# Side-chain chemistry at an antibody interface with a WWE domain-containing protein

The target is a WWE domain-containing protein from Adineta ricciae.

Target sequence: MTSCFALYKNTHSLKRKKEERNFFFSKTQWQTKTNAVPDWKPYDSSDNNKIEQAFKAGKNKADLANHAIHLKERMQVHKADFNKQRPVKREVKT

Starting antibody Fv, numbered sequentially along each chain: VH: EVQLQESGTELVKPGASVKISCKASGYTFTNYNMHWVKQRPEQGLEWIGYIYPSDGETKYNEKFKVKATLTADQSSSTAYMQLNSLTSEDSAVYFCKREGELKTGIEYWGQGTTLTVSS VL: DIELTQSPSSLSASLGGKVTITCKASQDLENYLGWYQHKPGKGPRLLIHYANTLVPGIPSRFRGSGSGRDYSFSISNLEGGDIATYYCLQDNYGETFGGGTKLEIK

The predicted pose of the binder on its target:
Amino acid sequence: MTSCFALYKNTHSLKRKKEERNFFFSKTQWQTKTNAVPDWKPYDSSDNNKIEQAFKAGKNKADLANHAIHLKERMQVHKADFNKQRPVKREVKT
Amino acid sequence: EVQLQESGTELVKPGASVKISCKASGYTFTNYNMHWVKQRPEQGLEWIGYIYPSDGETKYNEKFKVKATLTADQSSSTAYMQLNSLTSEDSAVYFCKREGELKTGIEYWGQGTTLTVSS
Amino acid sequence: DIELTQSPSSLSASLGGKVTITCKASQDLENYLGWYQHKPGKGPRLLIHYANTLVPGIPSRFRGSGSGRDYSFSISNLEGGDIATYYCLQDNYGETFGGGTKLEIK
């Protein structure tokens, strides 16, 4: 199993700061592990936004249509079949 | 078999610090968050925080963010919690808990460490 | 911070009876709520996770239900071994335990 350091690097720093006057957007891409090449598949933009919003809000979980993203466990889980689990990771593209 | 063995019962004076250990065996220590929970008879259970041993990332209950420091030593498969500036309010049983399996919810608890802070 | 209000704080019931405990959250938990049993001298035991899913080995007379901010837990056909304190736990926003419910059986 590959350790995905980026999944939780900001867990305790996700407190909201209401006093920020300027904000910067970084491009972030969440990916899930597959058995194919390449072995990491990016989420589409809609799902990526949902996951990133949950992550920045300090949530442990993000709900997608058919999957739950367990941010603190670093795993995607199929809602109808818990045996279908895939690692996830977060990357900041520069 | 998964086991979590905590350090022994502690009797300490106010103002001191203590470091409670939780030695893990029977699974890959770096693959699961380790949680800490405080139990007092009249206040029930309180979540303190967790650490991910692979990279040392932590998340704390804000109530404990100044009081507690979580660390992990991968080489000994041991998680630690240091409690500082002890008062009688810190007298409690402290549990370590390995995060549960996603499918089943199966989790593992240490036996508990009783901390008594008295003058 | 999530507030998690558990009711009642204590209750007494008869063998073979049924009890219900409720847990109300300050925010939508998206079903990320579990139920623990805690007996003196033992570590807590997770009975139900994700609002209504039994942990393996837990009897089906333990049940969870609810969604959003409002969750319920029931024990049917009460046995003497059910004497314990019960806690809800939310794990969508860090973790928060409810205040607990002491169950006594006459």
């Amino acid at each position: 199993m590959t350790s995905c350091f980026a999944l939780y690097k900001n867990t305790h720093s996700l407190k909201r700061k209401k006093e920020e006057r300027n904000f910067f957007f970084s491009k972030t891409q969440w990916q899930t592990k597959t058995n194919a090449v390449p072995d990491w598949k990016p989420y589409d933009s809609s799902d990526n936004n949902k996951i990133e919003q949950a992550f920045k809000a300090g949530k442990n979980k993000a709900d997608l249509a058919n999957h739950a993203i367990h941010l603190k466990e670093r795993m995607q889980v199929h809602k109808a079949d818990f045996n279908k689990q895939r690692p996830v990771k977060r990357e900041v593209k520069t | 078999e998964v086991q979590l063995q905590e350090s022994g019962t502690e009797l300490v004076k106010p103002g001191a610090s203590v470091k409670i250990s939780c030695k893990a065996s029977g699974y890959t220590f770096t693959n699961y968050n380790m949680h800490w929970v405080k139990q007092r008879p009249e206040q029930g259970l309180e979540w303190i925080g967790y650490i991910y041993p692979s990279d040392g990332e932590t998340k704390y209950n804000e109530k404990f963010k100044v009081k507690a420091t979580l660390t992990a030593d991968q080489s000994s498969s041991t998680a630690y919690m240091q409690l500082n500036s002890l008062t009688s309010e810190d007298s409690a049983v402290y549990f370590c808990k390995r995060e549960g399996e996603l499918k089943t919810g199966i989790e593992y608890w240490g036996q508990g460490t009783t901390l008594t802070v008295s003058s | 911070d999530i507030e998690l209000t558990q009711s009642p704080s204590s209750l007494s019931a008869s063998l073979g009876g049924k009890v219900t405990i409720t847990c109300k959250a300050s925010q939508d938990l998206e079903n990320y709520l579990g139920w623990y049993q805690h007996k003196p001298g033992k570590g807590p035991r997770l009975l139900i996770h994700y609002a209504n899913t039994l942990v393996p080995g837990i009897p089906s007379r333990f049940r969870g239900s609810g969604s959003g901010r409002d969750y319920s837990f029931s024990i049917s056909n009460l046995e003497g071994g059910d004497i314990a304190t019960y806690y809800c736990l939310q794990d969508n926003y860090g973790e928060t335990f409810g205040g607990g419910t002491k169950l006594e059986i006459k």

All structures and binding outcomes here come from computation rather than experiment.

## CDR-H3 and the VL contacts

The first mutant changes VH leucine 102 to glutamate. The leucine rests against the target's His70, Glu73 and Met75 (residues without a VH or VL label are the target's). For predicted binding, the mutation is highly detrimental. No reliable pose emerges, plausibly because a charge replaces nonpolar packing beside the already negative Glu73.

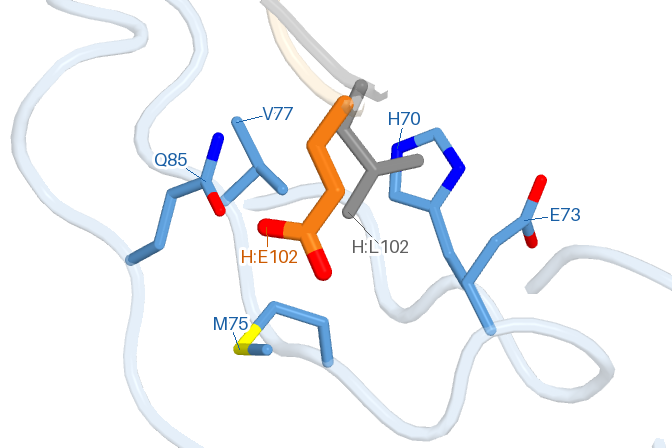
VH leucine 102 to glutamate near His70, Glu73 and Met75, with the old side chain gray, the new one orange and target residues blue. Dashes in these pictures mark polar contacts in a single prediction; the text follows the consensus of the predictions, so the two can differ.

Next comes VL glutamate 30 to lysine, in CDR-L1. The glutamate pairs with Lys59 but lies near the like-charged Asp63. Against the working design, still the starting antibody, predicted binding is worse. The lysine forms a salt bridge with Asp63, but probably suffers from the target's nearby lysines.

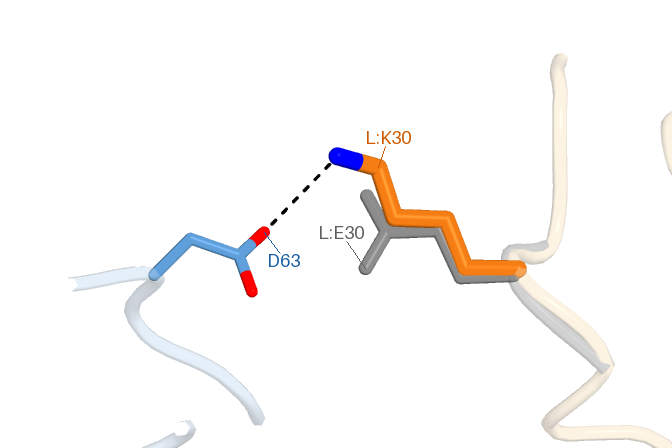
VL glutamate 30 to lysine, with Asp63.

VH leucine 102 to histidine is paired with VL asparagine 92 to leucine. The first site contacts His70, Glu73 and Met75; the second, in CDR-L3, hydrogen-bonds to Asn60, backbone to backbone. With both included, the binder is expected to fall far behind the working design. Its placement is uncertain, and neither mutation can be blamed individually.

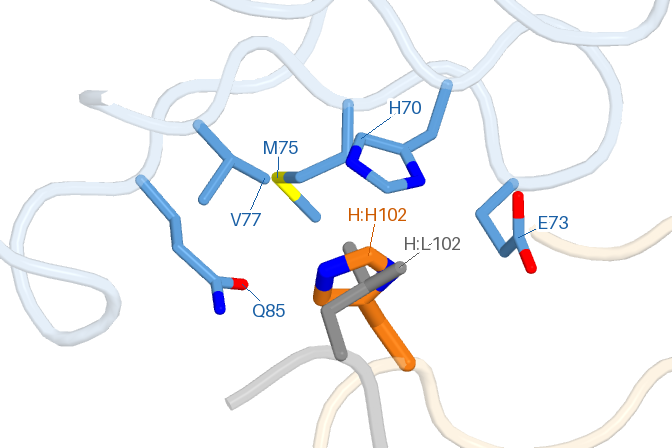
VH leucine 102 to histidine, with His70, Glu73 and Met75.

Consider VH glutamate 99 to glutamine. The glutamate forms a salt bridge with Lys72 while lying against Glu73. This mutant outperforms the working design in predicted binding and replaces it. The glutamine still leans on Lys72, and VH Glu57 gains a salt bridge with Arg90. Relieving the repulsion from Glu73 seems worth more than the lost charge pair.

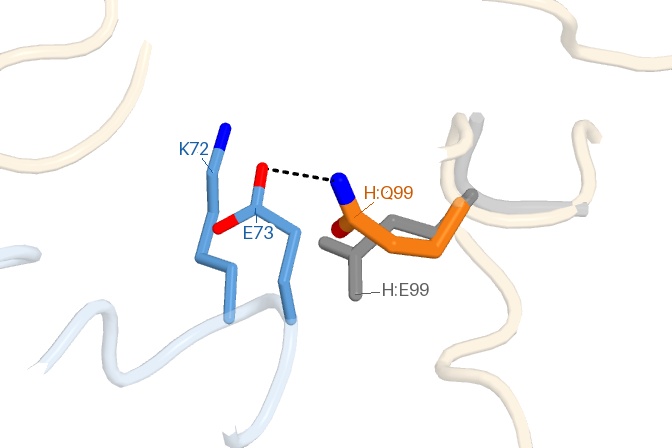
VH glutamate 99 to glutamine, with Lys72 and Glu73.

VL aspartate 91 to serine alters a residue that packs and pairs with Lys72, while its backbone bonds to Asn60. As far as modelled binding goes, the mutation is very damaging. The model finds no dependable pose; serine may be too small to support this part of CDR-L3 against the target.

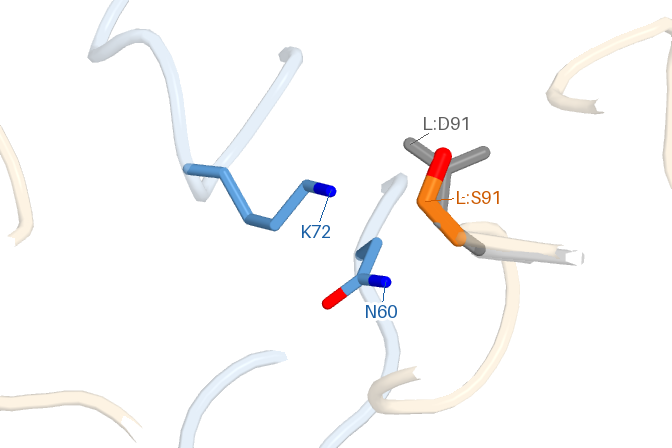
VL aspartate 91 to serine, with Asn60 and Lys72.

## Around Arg74 and the neighbouring loops

VH asparagine 33 to glutamate, in CDR-H1, comes with VH glutamate 57 to aspartate, in CDR-H2. The asparagine hydrogen-bonds to Arg74 and the Lys72 backbone; the glutamate touches Phe55 and pairs with Arg90. Predicted binding is far worse than for the working design. With no trustworthy pose, the contacts cannot show which mutation is responsible.

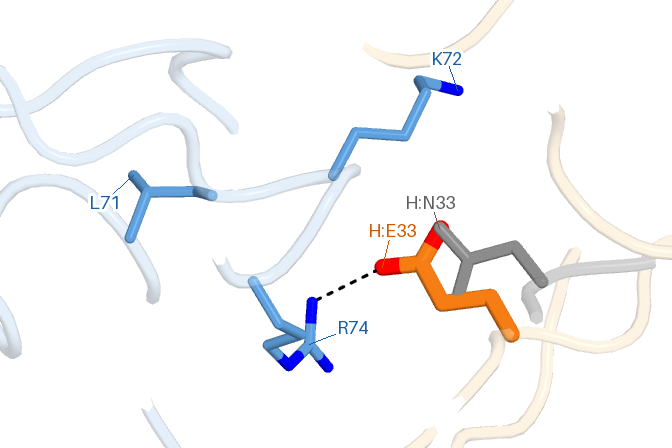
VH asparagine 33 to glutamate, with Leu71, Lys72 and Arg74.

VL glutamate 30 to serine removes an acid that now pairs with Lys61, still near Asp63. With serine here, the binder is expected to underperform the working design. The serine makes no lasting contact. Together with the lysine mutant, this suggests that attraction to the target's lysines outweighs repulsion from Asp63.

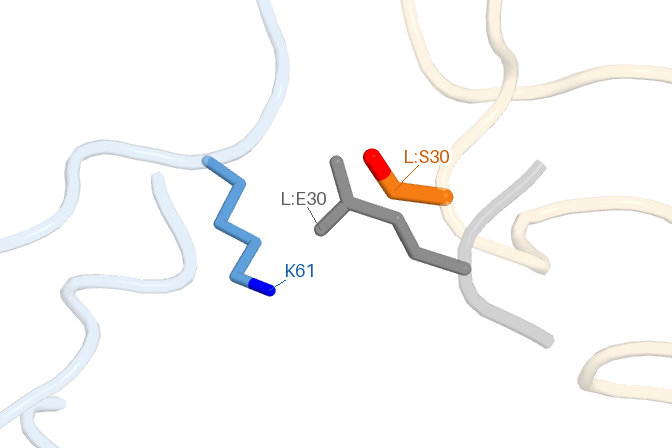
VL glutamate 30 to serine, with Lys61.

VH tyrosine 52 to threonine replaces a CDR-H2 ring that lies against Arg74. This mutant falls far short of the working design in predicted binding. Threonine holds no steady contact, and VH Asn33 loses its bond to Arg74. The ring probably gives the arginine a broad surface that keeps it in place.

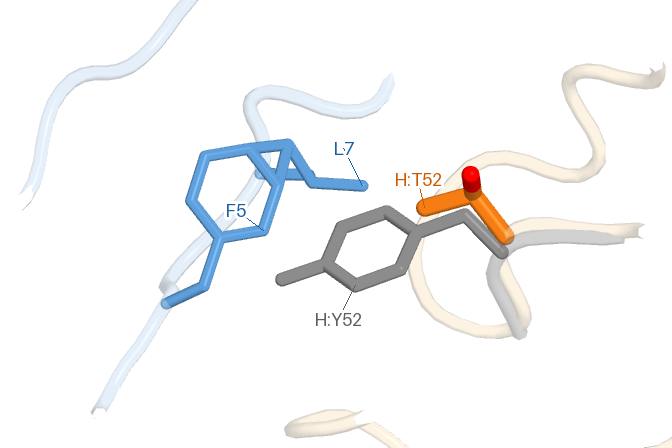
VH tyrosine 52 to threonine, with Phe5 and Leu7.

VH glycine 100 to serine adds a side chain where CDR-H3 only grazes Glu73. For computed binding, this is detrimental. The serine finds no stable partner, VH Gln99 shifts from Lys72 to Glu73, and VH Glu57 trades Phe55 and Arg90 for Arg74. Glycine may permit a loop shape that serine disturbs.

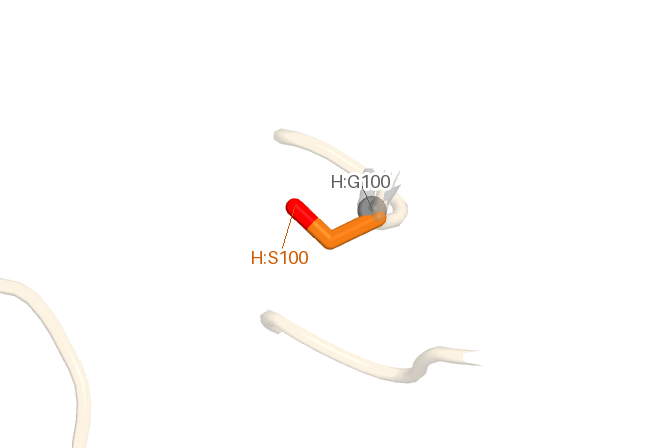
VH glycine 100 to serine, with no target residue close enough to draw.

## The loops facing Asn60 and Lys72

VL glycine 94 to leucine accompanies VL glutamate 95 to aspartate. The glycine backbone bonds to Asn60, and the glutamate pairs with Lys72. Predicted binding is better than for the working design, so both mutations are kept. The leucine brushes Gly58, and the aspartate retains the salt bridge, while VL Asp91 loses its own to Lys72. These contacts do not clearly explain the gain, and neither mutation is tested alone.

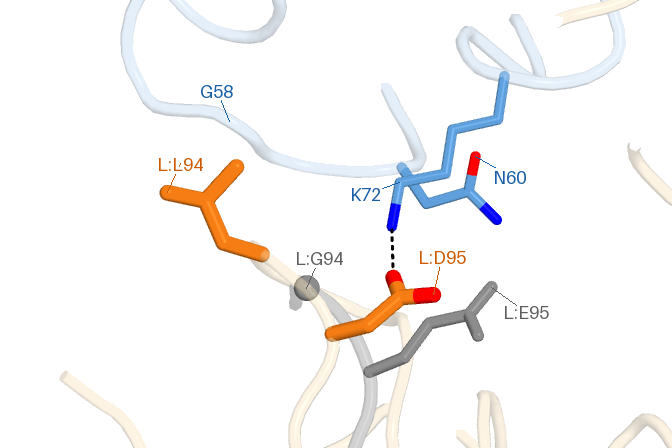
VL glycine 94 to leucine and VL glutamate 95 to aspartate, with Gly58, Asn60 and Lys72.

VH glutamine 99 to serine is combined with VH leucine 102 to asparagine. The glutamine rests on Lys72; the leucine contacts His70, Glu73, Met75 and now Phe82. Carrying both, the binder is expected to trail the working design by a wide margin. No convincing pose remains. Lost packing at either site could be the cause.

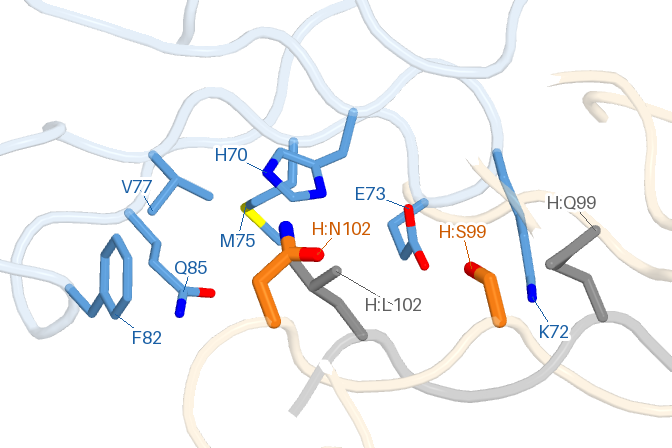
VH glutamine 99 to serine and VH leucine 102 to asparagine, with His70, Lys72, Glu73, Met75 and Phe82.

VH asparagine 33 to glutamate returns, alongside VL aspartate 91 to asparagine. Both original residues hydrogen-bond to Lys72, and VH Asn33 also to Arg74. This mutant roughly matches the working design in predicted binding and is not kept. VH Glu33 forms a salt bridge with Arg74, while VL Asn91 lies against Lys72 and bonds to Asn60 through its backbone. Either both mutations matter little or their effects cancel.

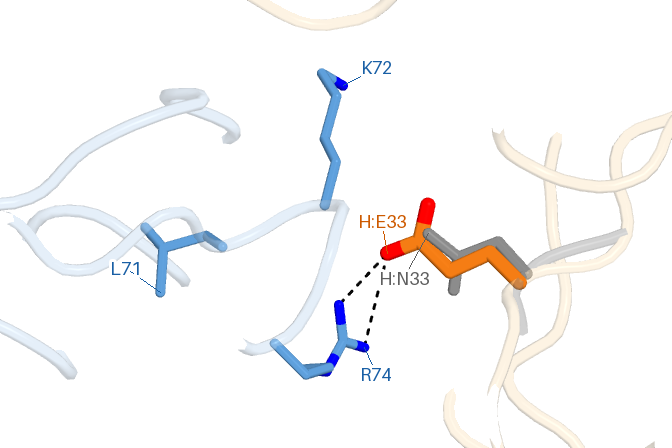
VH asparagine 33 to glutamate, with Leu71, Lys72 and Arg74.

VL tyrosine 32 to glutamate replaces a CDR-L1 ring that covers Asn60 and Lys61 and hydrogen-bonds to His70. For predicted binding, the mutation is about neutral, and the tyrosine stays. The glutamate bonds to Asn60 and pairs with Lys61, apparently compensating for the lost ring.

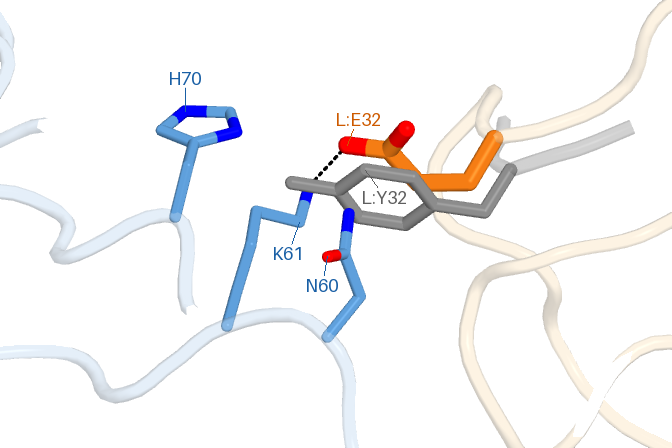
VL tyrosine 32 to glutamate, with Asn60, Lys61 and His70.

## The Phe82 patch and the Lys59 and Arg74 flanks

VH leucine 102 to isoleucine moves a branch in the side chain that meets His70, Glu73, Met75 and Phe82. Relative to the working design, modelled binding is worse. Isoleucine touches the same residues, so the contacts leave the loss unexplained. Branching nearer the backbone may fit less well.

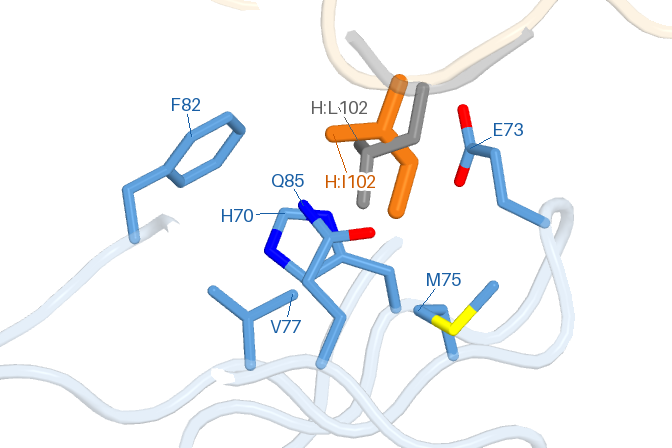
VH leucine 102 to isoleucine, with His70, Glu73, Met75 and Phe82.

VL glutamate 30 to aspartate is paired with VL asparagine 92 to isoleucine. The glutamate now reaches both Lys59 and Lys61, and the asparagine backbone bonds to Asn60. With both mutations, the binder is expected to track the working design closely, and neither is adopted. The aspartate pairs only with Lys61, and isoleucine preserves the backbone bond. Retaining the charge and that bond may be enough.

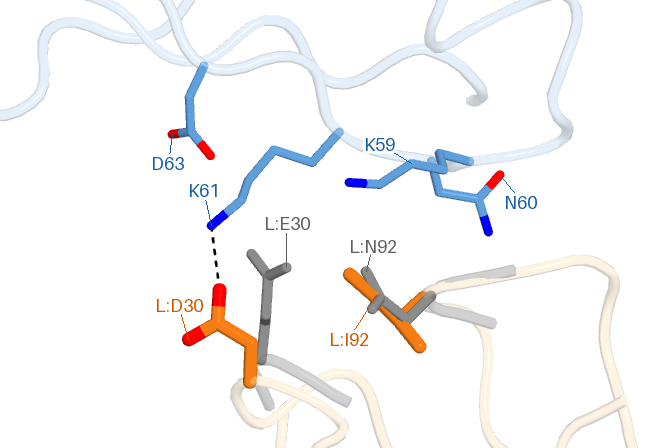
VL glutamate 30 to aspartate and VL asparagine 92 to isoleucine, with Lys59, Asn60, Lys61 and Asp63.

VH asparagine 33 to glutamate now appears alone, replacing the amide that bonds to Arg74 and the Lys72 backbone. This mutant outperforms the working design in predicted binding and takes its place. The glutamate lies against Lys72 and forms a salt bridge with Arg74, a natural fit for this positive patch. By inference, VL Asn91 offsets that gain in the earlier pairing. VH Asp57 becomes the likelier culprit in the other pairing, although the background there differs.

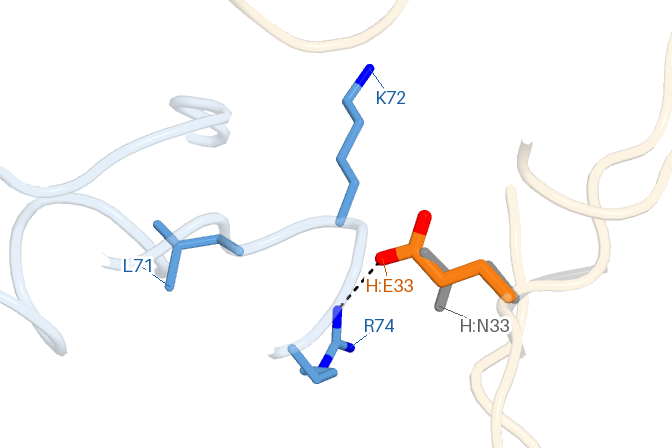
VH asparagine 33 to glutamate, with Leu71, Lys72 and Arg74.

VH lysine 103 to glycine removes a CDR-H3 side chain that lies against Phe82. For predicted binding, this is strongly detrimental. Glycine scarcely reaches the ring, suggesting that the lysine's long hydrocarbon stretch supplies useful packing. Extra loop flexibility may also hurt.

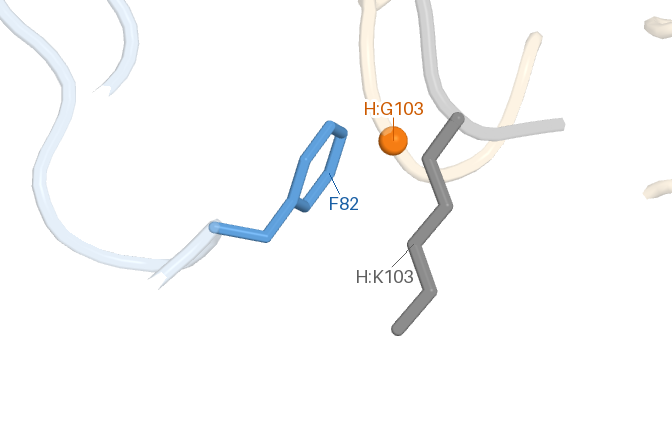
VH lysine 103 to glycine, with Phe82.

## What the target asks of a binder

The best design carries VH Glu33, VH Gln99, VL Leu94 and VL Asp95. It has a confidently modelled interface and is predicted to bind far better than the starting antibody.

Final sequence: VH: EVQLQESGTELVKPGASVKISCKASGYTFTNYEMHWVKQRPEQGLEWIGYIYPSDGETKYNEKFKVKATLTADQSSSTAYMQLNSLTSEDSAVYFCKRQGELKTGIEYWGQGTTLTVSS VL: DIELTQSPSSLSASLGGKVTITCKASQDLENYLGWYQHKPGKGPRLLIHYANTLVPGIPSRFRGSGSGRDYSFSISNLEGGDIATYYCLQDNYLDTFGGGTKLEIK

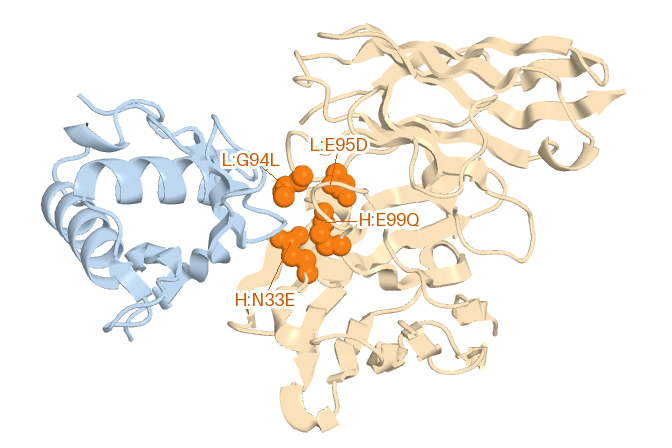
The final complex, with the target pale blue, the binder pale orange and the mutated side chains as orange spheres.

The predictions favor acids facing the target's positive residues: VH Glu33 at Arg74 and VL Glu30 near Lys59 and Lys61. The best model also pairs VH Glu57 with Arg90 and VL Asp95 with Lys72. Beside Glu73, however, neutral glutamine is preferred at VH 99.

They also favor an aromatic ring at VH 52 against Arg74, leucine at VH 102 against His70, Glu73 and Phe82, and a long side chain at VH 103 over Phe82. CDR-L3 bonds to Gly58 and Asn60 through its backbone and does best with VL Asp91 retained and VL Leu94 and Asp95 together. VL 32 accepts either tyrosine or glutamate.

The predictions argue against acids beside Glu73, losing the negative charge at VL 30, replacing VH Gly100 with serine, and shrinking VH Tyr52, VH Lys103 or VL Asp91.